The target is a bacterial YCII-related domain-containing protein.

Target sequence: MMHAITLTYLRSEEEISAHLEAHKQWLMRGIKEGKILFAGPVDNHAGGFILMRGNDKPLIHAFLQEDPFIEHNIAEAVLLSFEPLLCAQGVPVAWADKAKFI

Starting antibody Fv, with VH and VL each numbered sequentially: VH: QVQLVQSGAEVKKPGASVKVSCKASGYTFTSYTINWVRQAPRQGLEWMGMINPKNGNARYAQKFKDRVTMTRDTSTSTVYMELSSLRSEDTAVYYCARRDHIIDPASYTEYWGQGTLVTVSS VL: DIVMTQTPLSLSVTPGQPASISCRSSESLLRALGINYLYWYLHKPGQPPQLLIYLASRRASGVPDRFSGSGSGTDFTLKISRVEAEDVGVYYCMQSPRLPFTFGGGTKVEIK

Folding the sequences together gives this model.
């Protein structure tokens, strides 16, 4: 199962910058643990986007609660979950084990 | 069952302080923010601020920043809102509300306390 | 601060008739993935506020399907397809993409 997470910044660029390094460290831990696949800013600089995988939504929620942007009320998240059923060639099978590769 | 139970009504004189409590039950207290919203007589709803119970971090609306303090006690699963230097225009019903910072579009809900009337009279 | 403007200020409705409430924001509430951060609440006499609609168009649990939300960007609408006596109260829109969270001025709905 995949989870698309949008972060919307609630605060100023100054406050975002003050927590940005801690947020990046949290992202890197999520990547190293195999939870986070992609992360980056959105086009309008009003937030960020995170793609995660995992079959246990409570664990995903708990991990997101540890994000310094969430802990310090810098951002709010929307969590959209889906099961990959179609997948391009070249994607690791472990990421889309139920998908048809095209 | 998720419940938020607030302290009882209070009558205060101008210049005093009031501290309203909001006791949470039925969920993991530290996993959700508590927001404070008030409504003065014949007025609309007004957001005052919020607190993250896990770490005690709070954010306040600029209008209240110098007079409001939000705290929590994790051992009793209770948040507090203290408003100082009370004025007659602070007469209102004060609500606590549990809001999730992480919104799942499939199953989002909110829970509100019953409200606490604070009357400020000379 | 994002200013939320509701119209009308009040409605007097015959039971069974529809009602429509407009909410306009001073800034777009549209964010990534087409998500609009707009909420509707009902404040009934003697009760705390109740969430009706979240993310512009999604009904909260237990909210009857006669309530629907629509709109995007800066213009949003709450519709009640058939007003019932229990729908009496003041309706508020609220935005969440920016602190402080701000409410519209409210729309009072009464039974005629």

All structures and effects on binding described here are computational predictions, not measurements.

The first mutant changes R to F at VH position 99 and S to D at VL position 96. Both original residues engage target E76, the arginine through a salt bridge and the serine through a hydrogen bond. Predicted affinity falls sharply, and the starting design remains the reference. The complex cannot be modelled reliably, but removing a positive charge and adding a negative one beside a glutamate is probably costly.

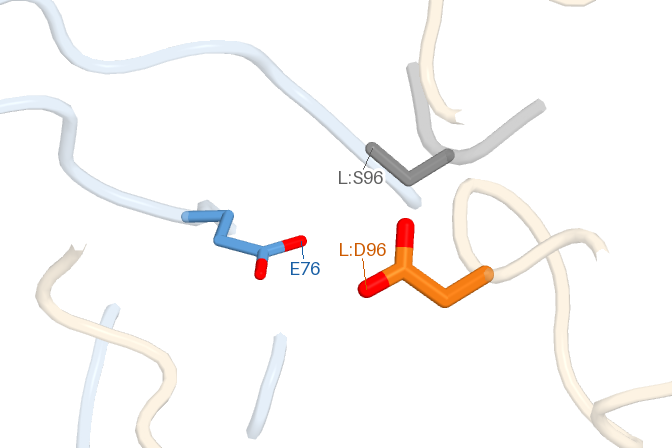
S to D at VL position 96 beside target E76, with the old side chain gray, the new one orange and the target blue. Dashes in these pictures mark polar contacts in a single prediction; a bond that most other predictions lack is treated as absent in the text.

Mutant 2 changes I to V at VH position 102 and P to V at VL position 97. The isoleucine rests against target H61, L64, Q65 and A77, while the proline grazes target T8, Y9 and L10. This pair scores far above the reference and replaces it. VH V102 keeps the contacts with H61 and L64, and VL V97 stays peripheral. Elsewhere, VH N57 gains a hydrogen bond to target N73 and VL F101 meets target L10. The loops may settle better, though neither mutation can be credited alone.

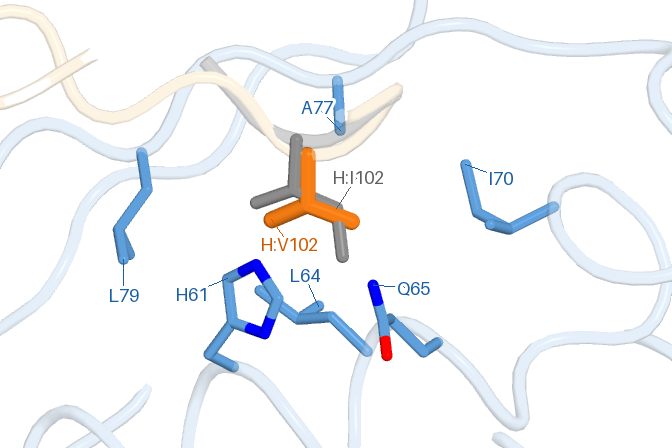
I to V at VH position 102, among target H61, L64, Q65 and A77.

Mutant 3 changes H to P at VH position 101 and A to E at VL position 60. The histidine hydrogen-bonds to target E76 and pairs backbones with target A77; the alanine has no stable target contact. The combination is expected to enhance affinity and is carried forward. Proline preserves the backbone pairing and lies against target I70, while VL E60 remains off the interface. Nonpolar contact and a stiffer loop may outweigh the hydrogen bonds to E76 lost by the histidine and VL S96.

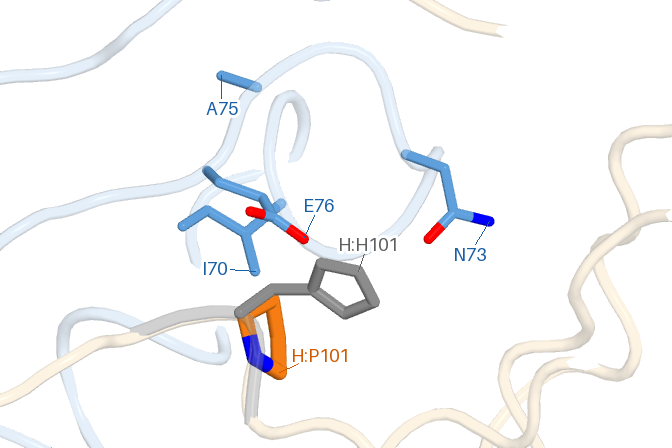
H to P at VH position 101, near target I70 and E76.

Mutant 4 changes R to K at VH position 59 and F to S at VL position 101. The arginine forms a salt bridge with target E15, bonds to the backbone of target H72 and touches target N73; the phenylalanine covers target L10. The result is predicted to be severely damaging. Lysine retains the salt bridge but loses the backbone bond, and serine leaves L10. Either loss could matter.

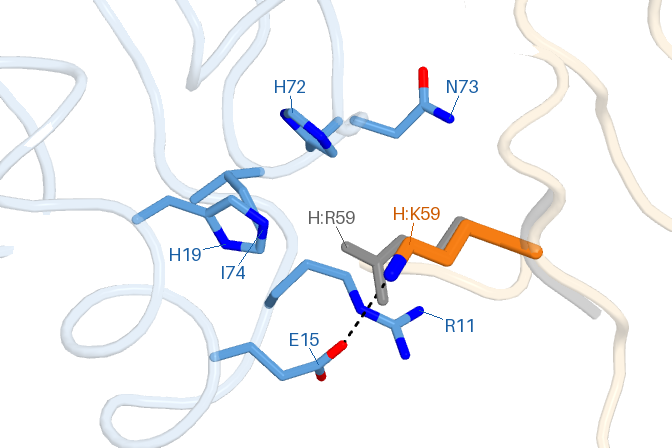
R to K at VH position 59, with target R11, E15, H72 and N73.

Mutant 5 changes S to T at VH position 31 and N to P at VH position 52. The serine backbone bonds to target Q65, and the asparagine bonds to the backbone of target E71. Predicted affinity is essentially unchanged, so the reference stands. Threonine adds packing against Q65, perhaps offsetting the bond that proline cannot donate.

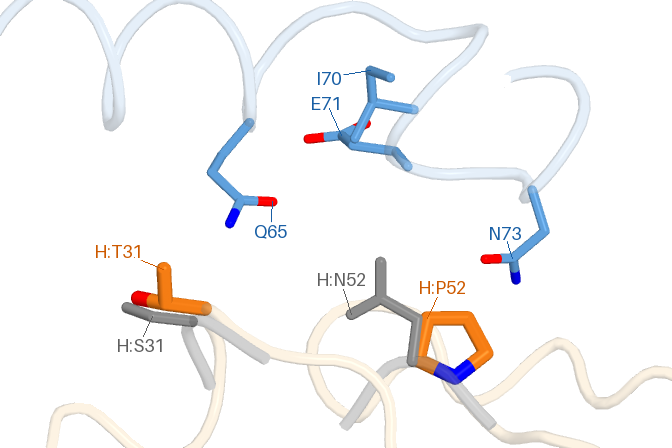
S to T at VH position 31 and N to P at VH position 52, near target Q65, E71 and N73.

Mutant 6 changes R to Q at VH position 59, the partner of target E15 and H72, and V to E at VH position 102, which contacts target H61, L64 and A77. It scores far below the reference. Glutamine bonds to target R11 but gives up E15 and H72, while glutamate touches target H61 and L79. Likely costs are the missing salt bridge and a charge in largely nonpolar surroundings.

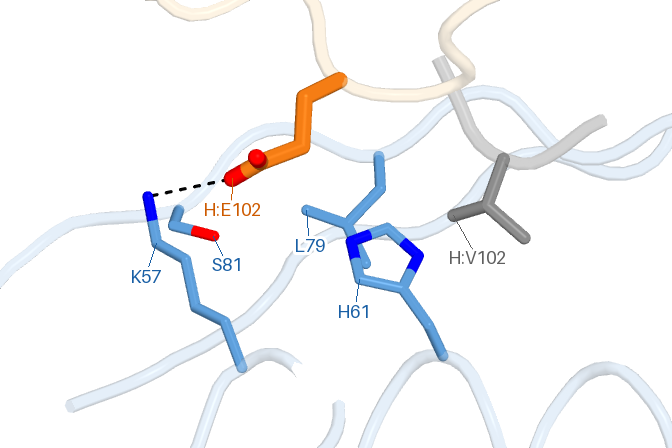
V to E at VH position 102 near target K57, H61 and L79, with the old binder overlaid on the new pose.

Mutant 7 changes V to T at VL position 97 and L to R at VL position 99. The valine contacts target T8; the leucine lies along target L10 and R11 and pairs backbones with L10. These mutations are predicted to be tolerated without benefit and are not kept. Threonine loosens the contact with T8. Arginine keeps the leucine's interactions and adds a salt bridge to target E15 and hydrogen bonds to target R11 and N73. The cost of shedding water may cancel these polar gains.

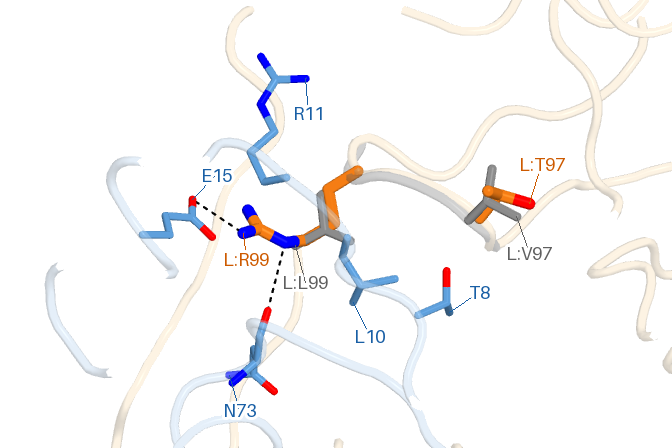
V to T at VL position 97 and L to R at VL position 99, with target T8, L10, R11, E15 and N73.

Mutant 8 changes S to L at VH position 31, whose backbone bonds to target Q65, and S to F at VL position 96, which only brushes target L10 and E76. The pair is computed to be strongly unfavorable. Leucine keeps the bond and leans on Q65, phenylalanine scarcely reaches L10, and VL A32 loses a backbone bond to target D43. The ring may crowd neighboring loops, but the contacts do not explain so large a drop.

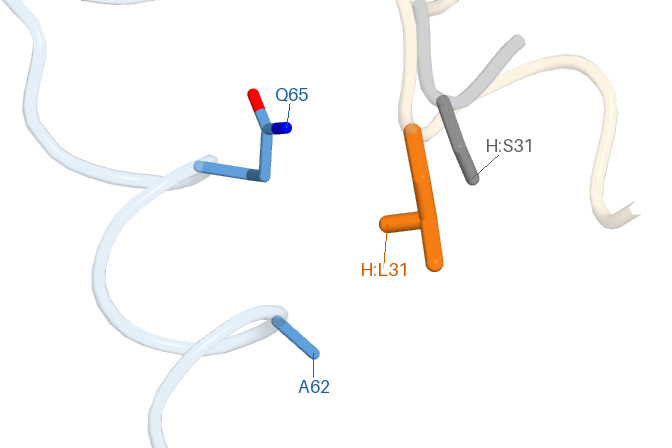
S to L at VH position 31, beside target A62 and Q65.

Mutant 9 changes N to V at VH position 57 and Y to L at VL position 37. The asparagine touches target H72 and bonds to target N73; the tyrosine contacts target T8 and V78, hydrogen-bonding to the former. Predicted affinity rises, making this the new reference. Both hydrogen bonds disappear, but valine still meets H72, leucine still meets T8, and VL A32 settles against target T6. Compact nonpolar contact may be worth more here than the lost bonds.

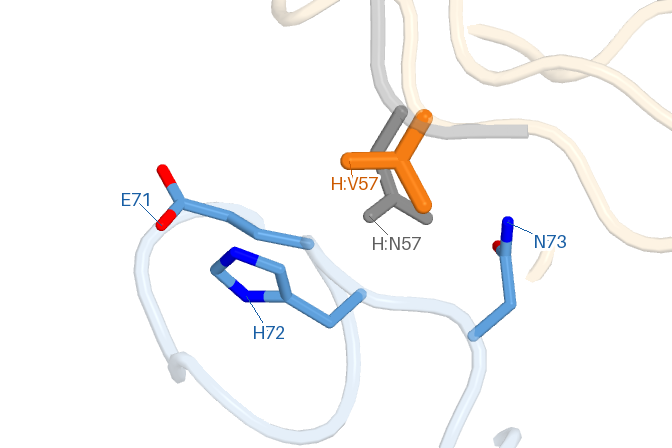
N to V at VH position 57, next to target E71, H72 and N73.

Mutant 10 changes V to I at VH position 102 and A to G at VL position 32. The valine now sits among target H61, L64, A77 and L79, and the alanine against target T6 and V42. The mutant scores level with the reference, which is retained. Isoleucine trades L79 for target Q65 and I70, while glycine nearly loses contact. VH position 102 therefore seems to accept either branched residue.

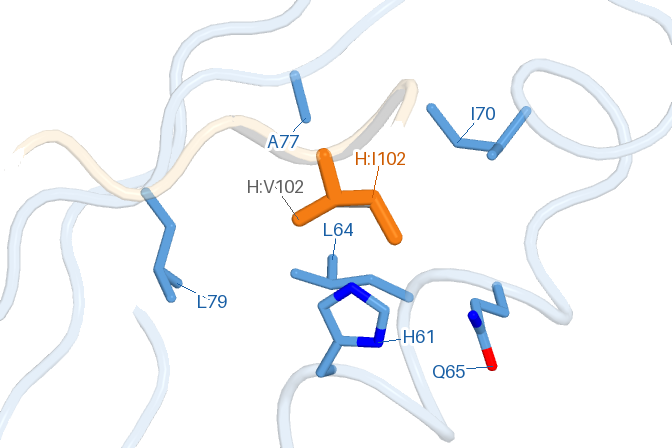
V to I at VH position 102, among target H61, L64, Q65, I70, A77 and L79.

Mutant 11 changes P to V at VH position 101, which rests on target I70 and E76, and I to H at VL position 35, which rests on target V78. Together they are expected to reduce affinity. Valine keeps the backbone pairing with target A77 but loses the proline's packing, and histidine contacts target T6 as well as V78. A looser loop or a polar ring on a nonpolar surface could be responsible.

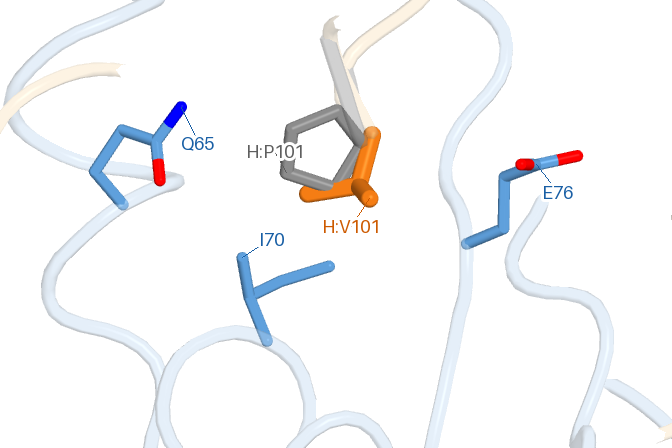
P to V at VH position 101, near target Q65, I70 and E76.

Mutant 12 changes S to I at VL position 96 and R to W at VL position 98. Both original residues skim target L10, and the serine also skims target E76. The effect is computed to be neutral, and neither mutation is adopted. Isoleucine remains marginal, whereas tryptophan spreads over target L10, R11 and S12. Extra coverage of this loop apparently brings little net gain.

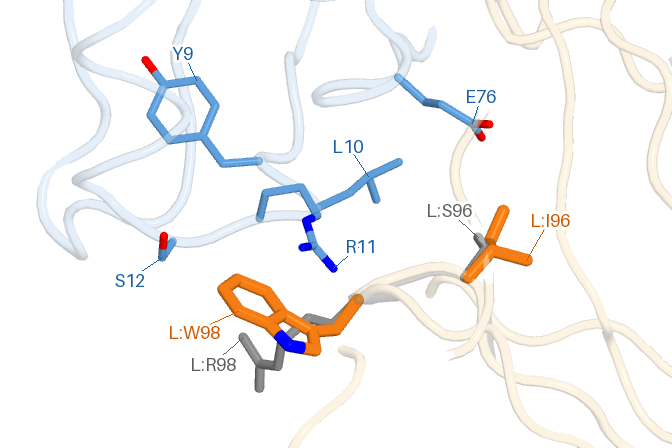
S to I at VL position 96 and R to W at VL position 98, with target L10, R11, S12 and E76.

Mutant 13 changes R to Y at VH position 99, the salt-bridge partner of target E76, and L to M at VL position 33, which contacts target T6, F49 and L80. It scores below the reference. Tyrosine hydrogen-bonds to E76, and methionine keeps the leucine's contacts while adding target A4. The lost charge pairing is the likelier cause, consistent with the first mutant, although neither mutant isolates it.

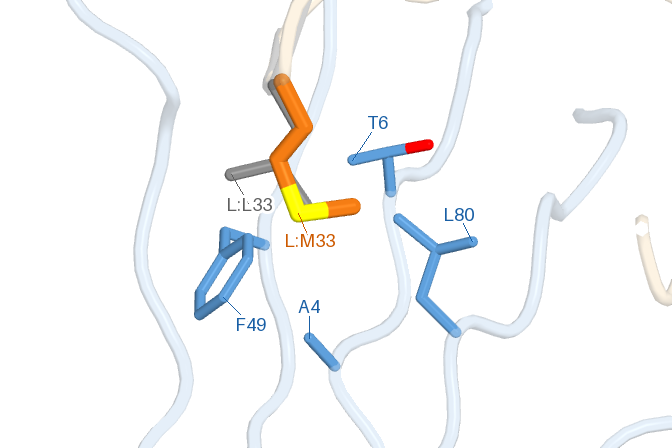
L to M at VL position 33, against target A4, T6, F49 and L80.

Mutant 14 changes S to A at VH position 31, bonded through its backbone to target Q65, and V to K at VH position 102, nestled among target H61, L64, A77 and L79. Predicted affinity falls steeply. The binder shifts, neither new residue holds a stable contact, and VH R59 loses its salt bridge to target E15. The site around L64 probably accommodates lysine as poorly as glutamate.

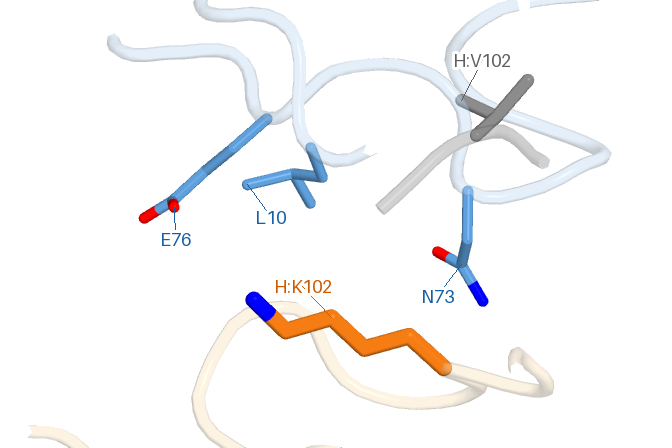
V to K at VH position 102, with target L10, N73 and E76 and the old binder overlaid on the new pose.

Mutant 15 changes P to K at VH position 101 and L to H at VL position 33. The proline contacts target I70 and E76 and pairs backbones with target A77; the leucine covers target T6, F49 and L80. The combination is predicted to be highly damaging. Lysine reaches target Q65 and I70 but loses the pairing, and histidine no longer meets F49. Both losses plausibly weaken the hold on the target's strands.

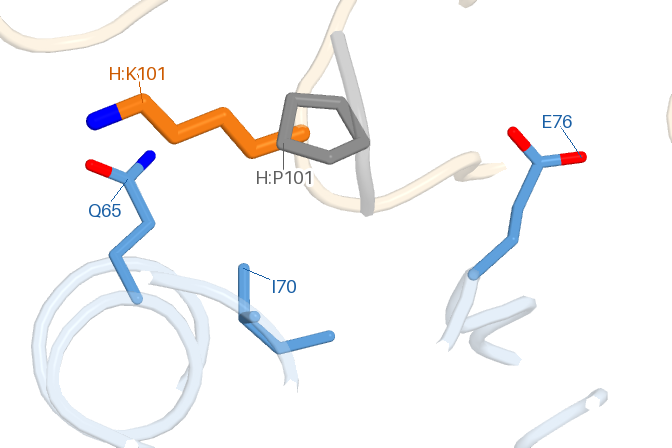
P to K at VH position 101, near target Q65, I70 and E76.

The best design is mutant 9, with a confidently modelled interface and predicted affinity far above that of the start. It carries VH V57, P101 and V102, together with VL L37, E60 and V97.

Final sequence: VH: QVQLVQSGAEVKKPGASVKVSCKASGYTFTSYTINWVRQAPRQGLEWMGMINPKNGVARYAQKFKDRVTMTRDTSTSTVYMELSSLRSEDTAVYYCARRDPVIDPASYTEYWGQGTLVTVSS VL: DIVMTQTPLSLSVTPGQPASISCRSSESLLRALGINLLYWYLHKPGQPPQLLIYLASRRESGVPDRFSGSGSGTDFTLKISRVEAEDVGVYYCMQSVRLPFTFGGGTKVEIK

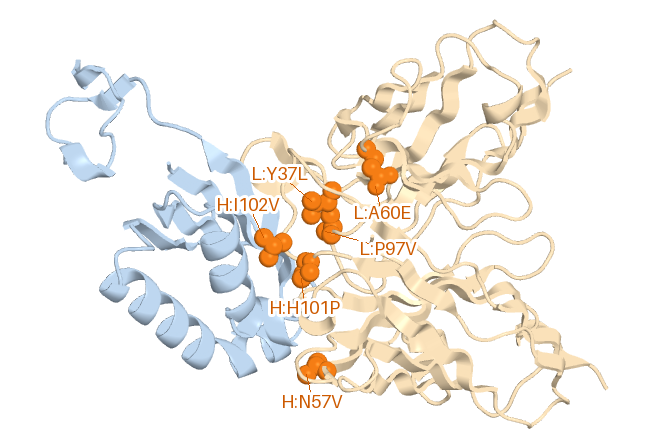
The final complex, with the target pale blue, the binder pale orange and the side chains that differ from the start as orange spheres.

The predictions favor a binder whose VH positions 101 and 103 pair backbones with the target strand at A77 and L79. Because mutations came in pairs, individual preferences are inferred. Proline suits VH position 101, and valine or isoleucine suits VH position 102, beside target H61 and L64. Arginines at VH positions 59 and 99 complement target E15 and E76. Nonpolar side chains at VL positions 33, 35, 37 and 101 cover target F49, V78, T8 and L10, respectively, and valine at VH position 57 meets target H72. The predictions argue against a charge at VH position 102, replacing the proline or either arginine, polar residues at VL positions 33, 35 and 101, and aspartate or phenylalanine at VL position 96. Additional contacts around target R11 offer little expected benefit.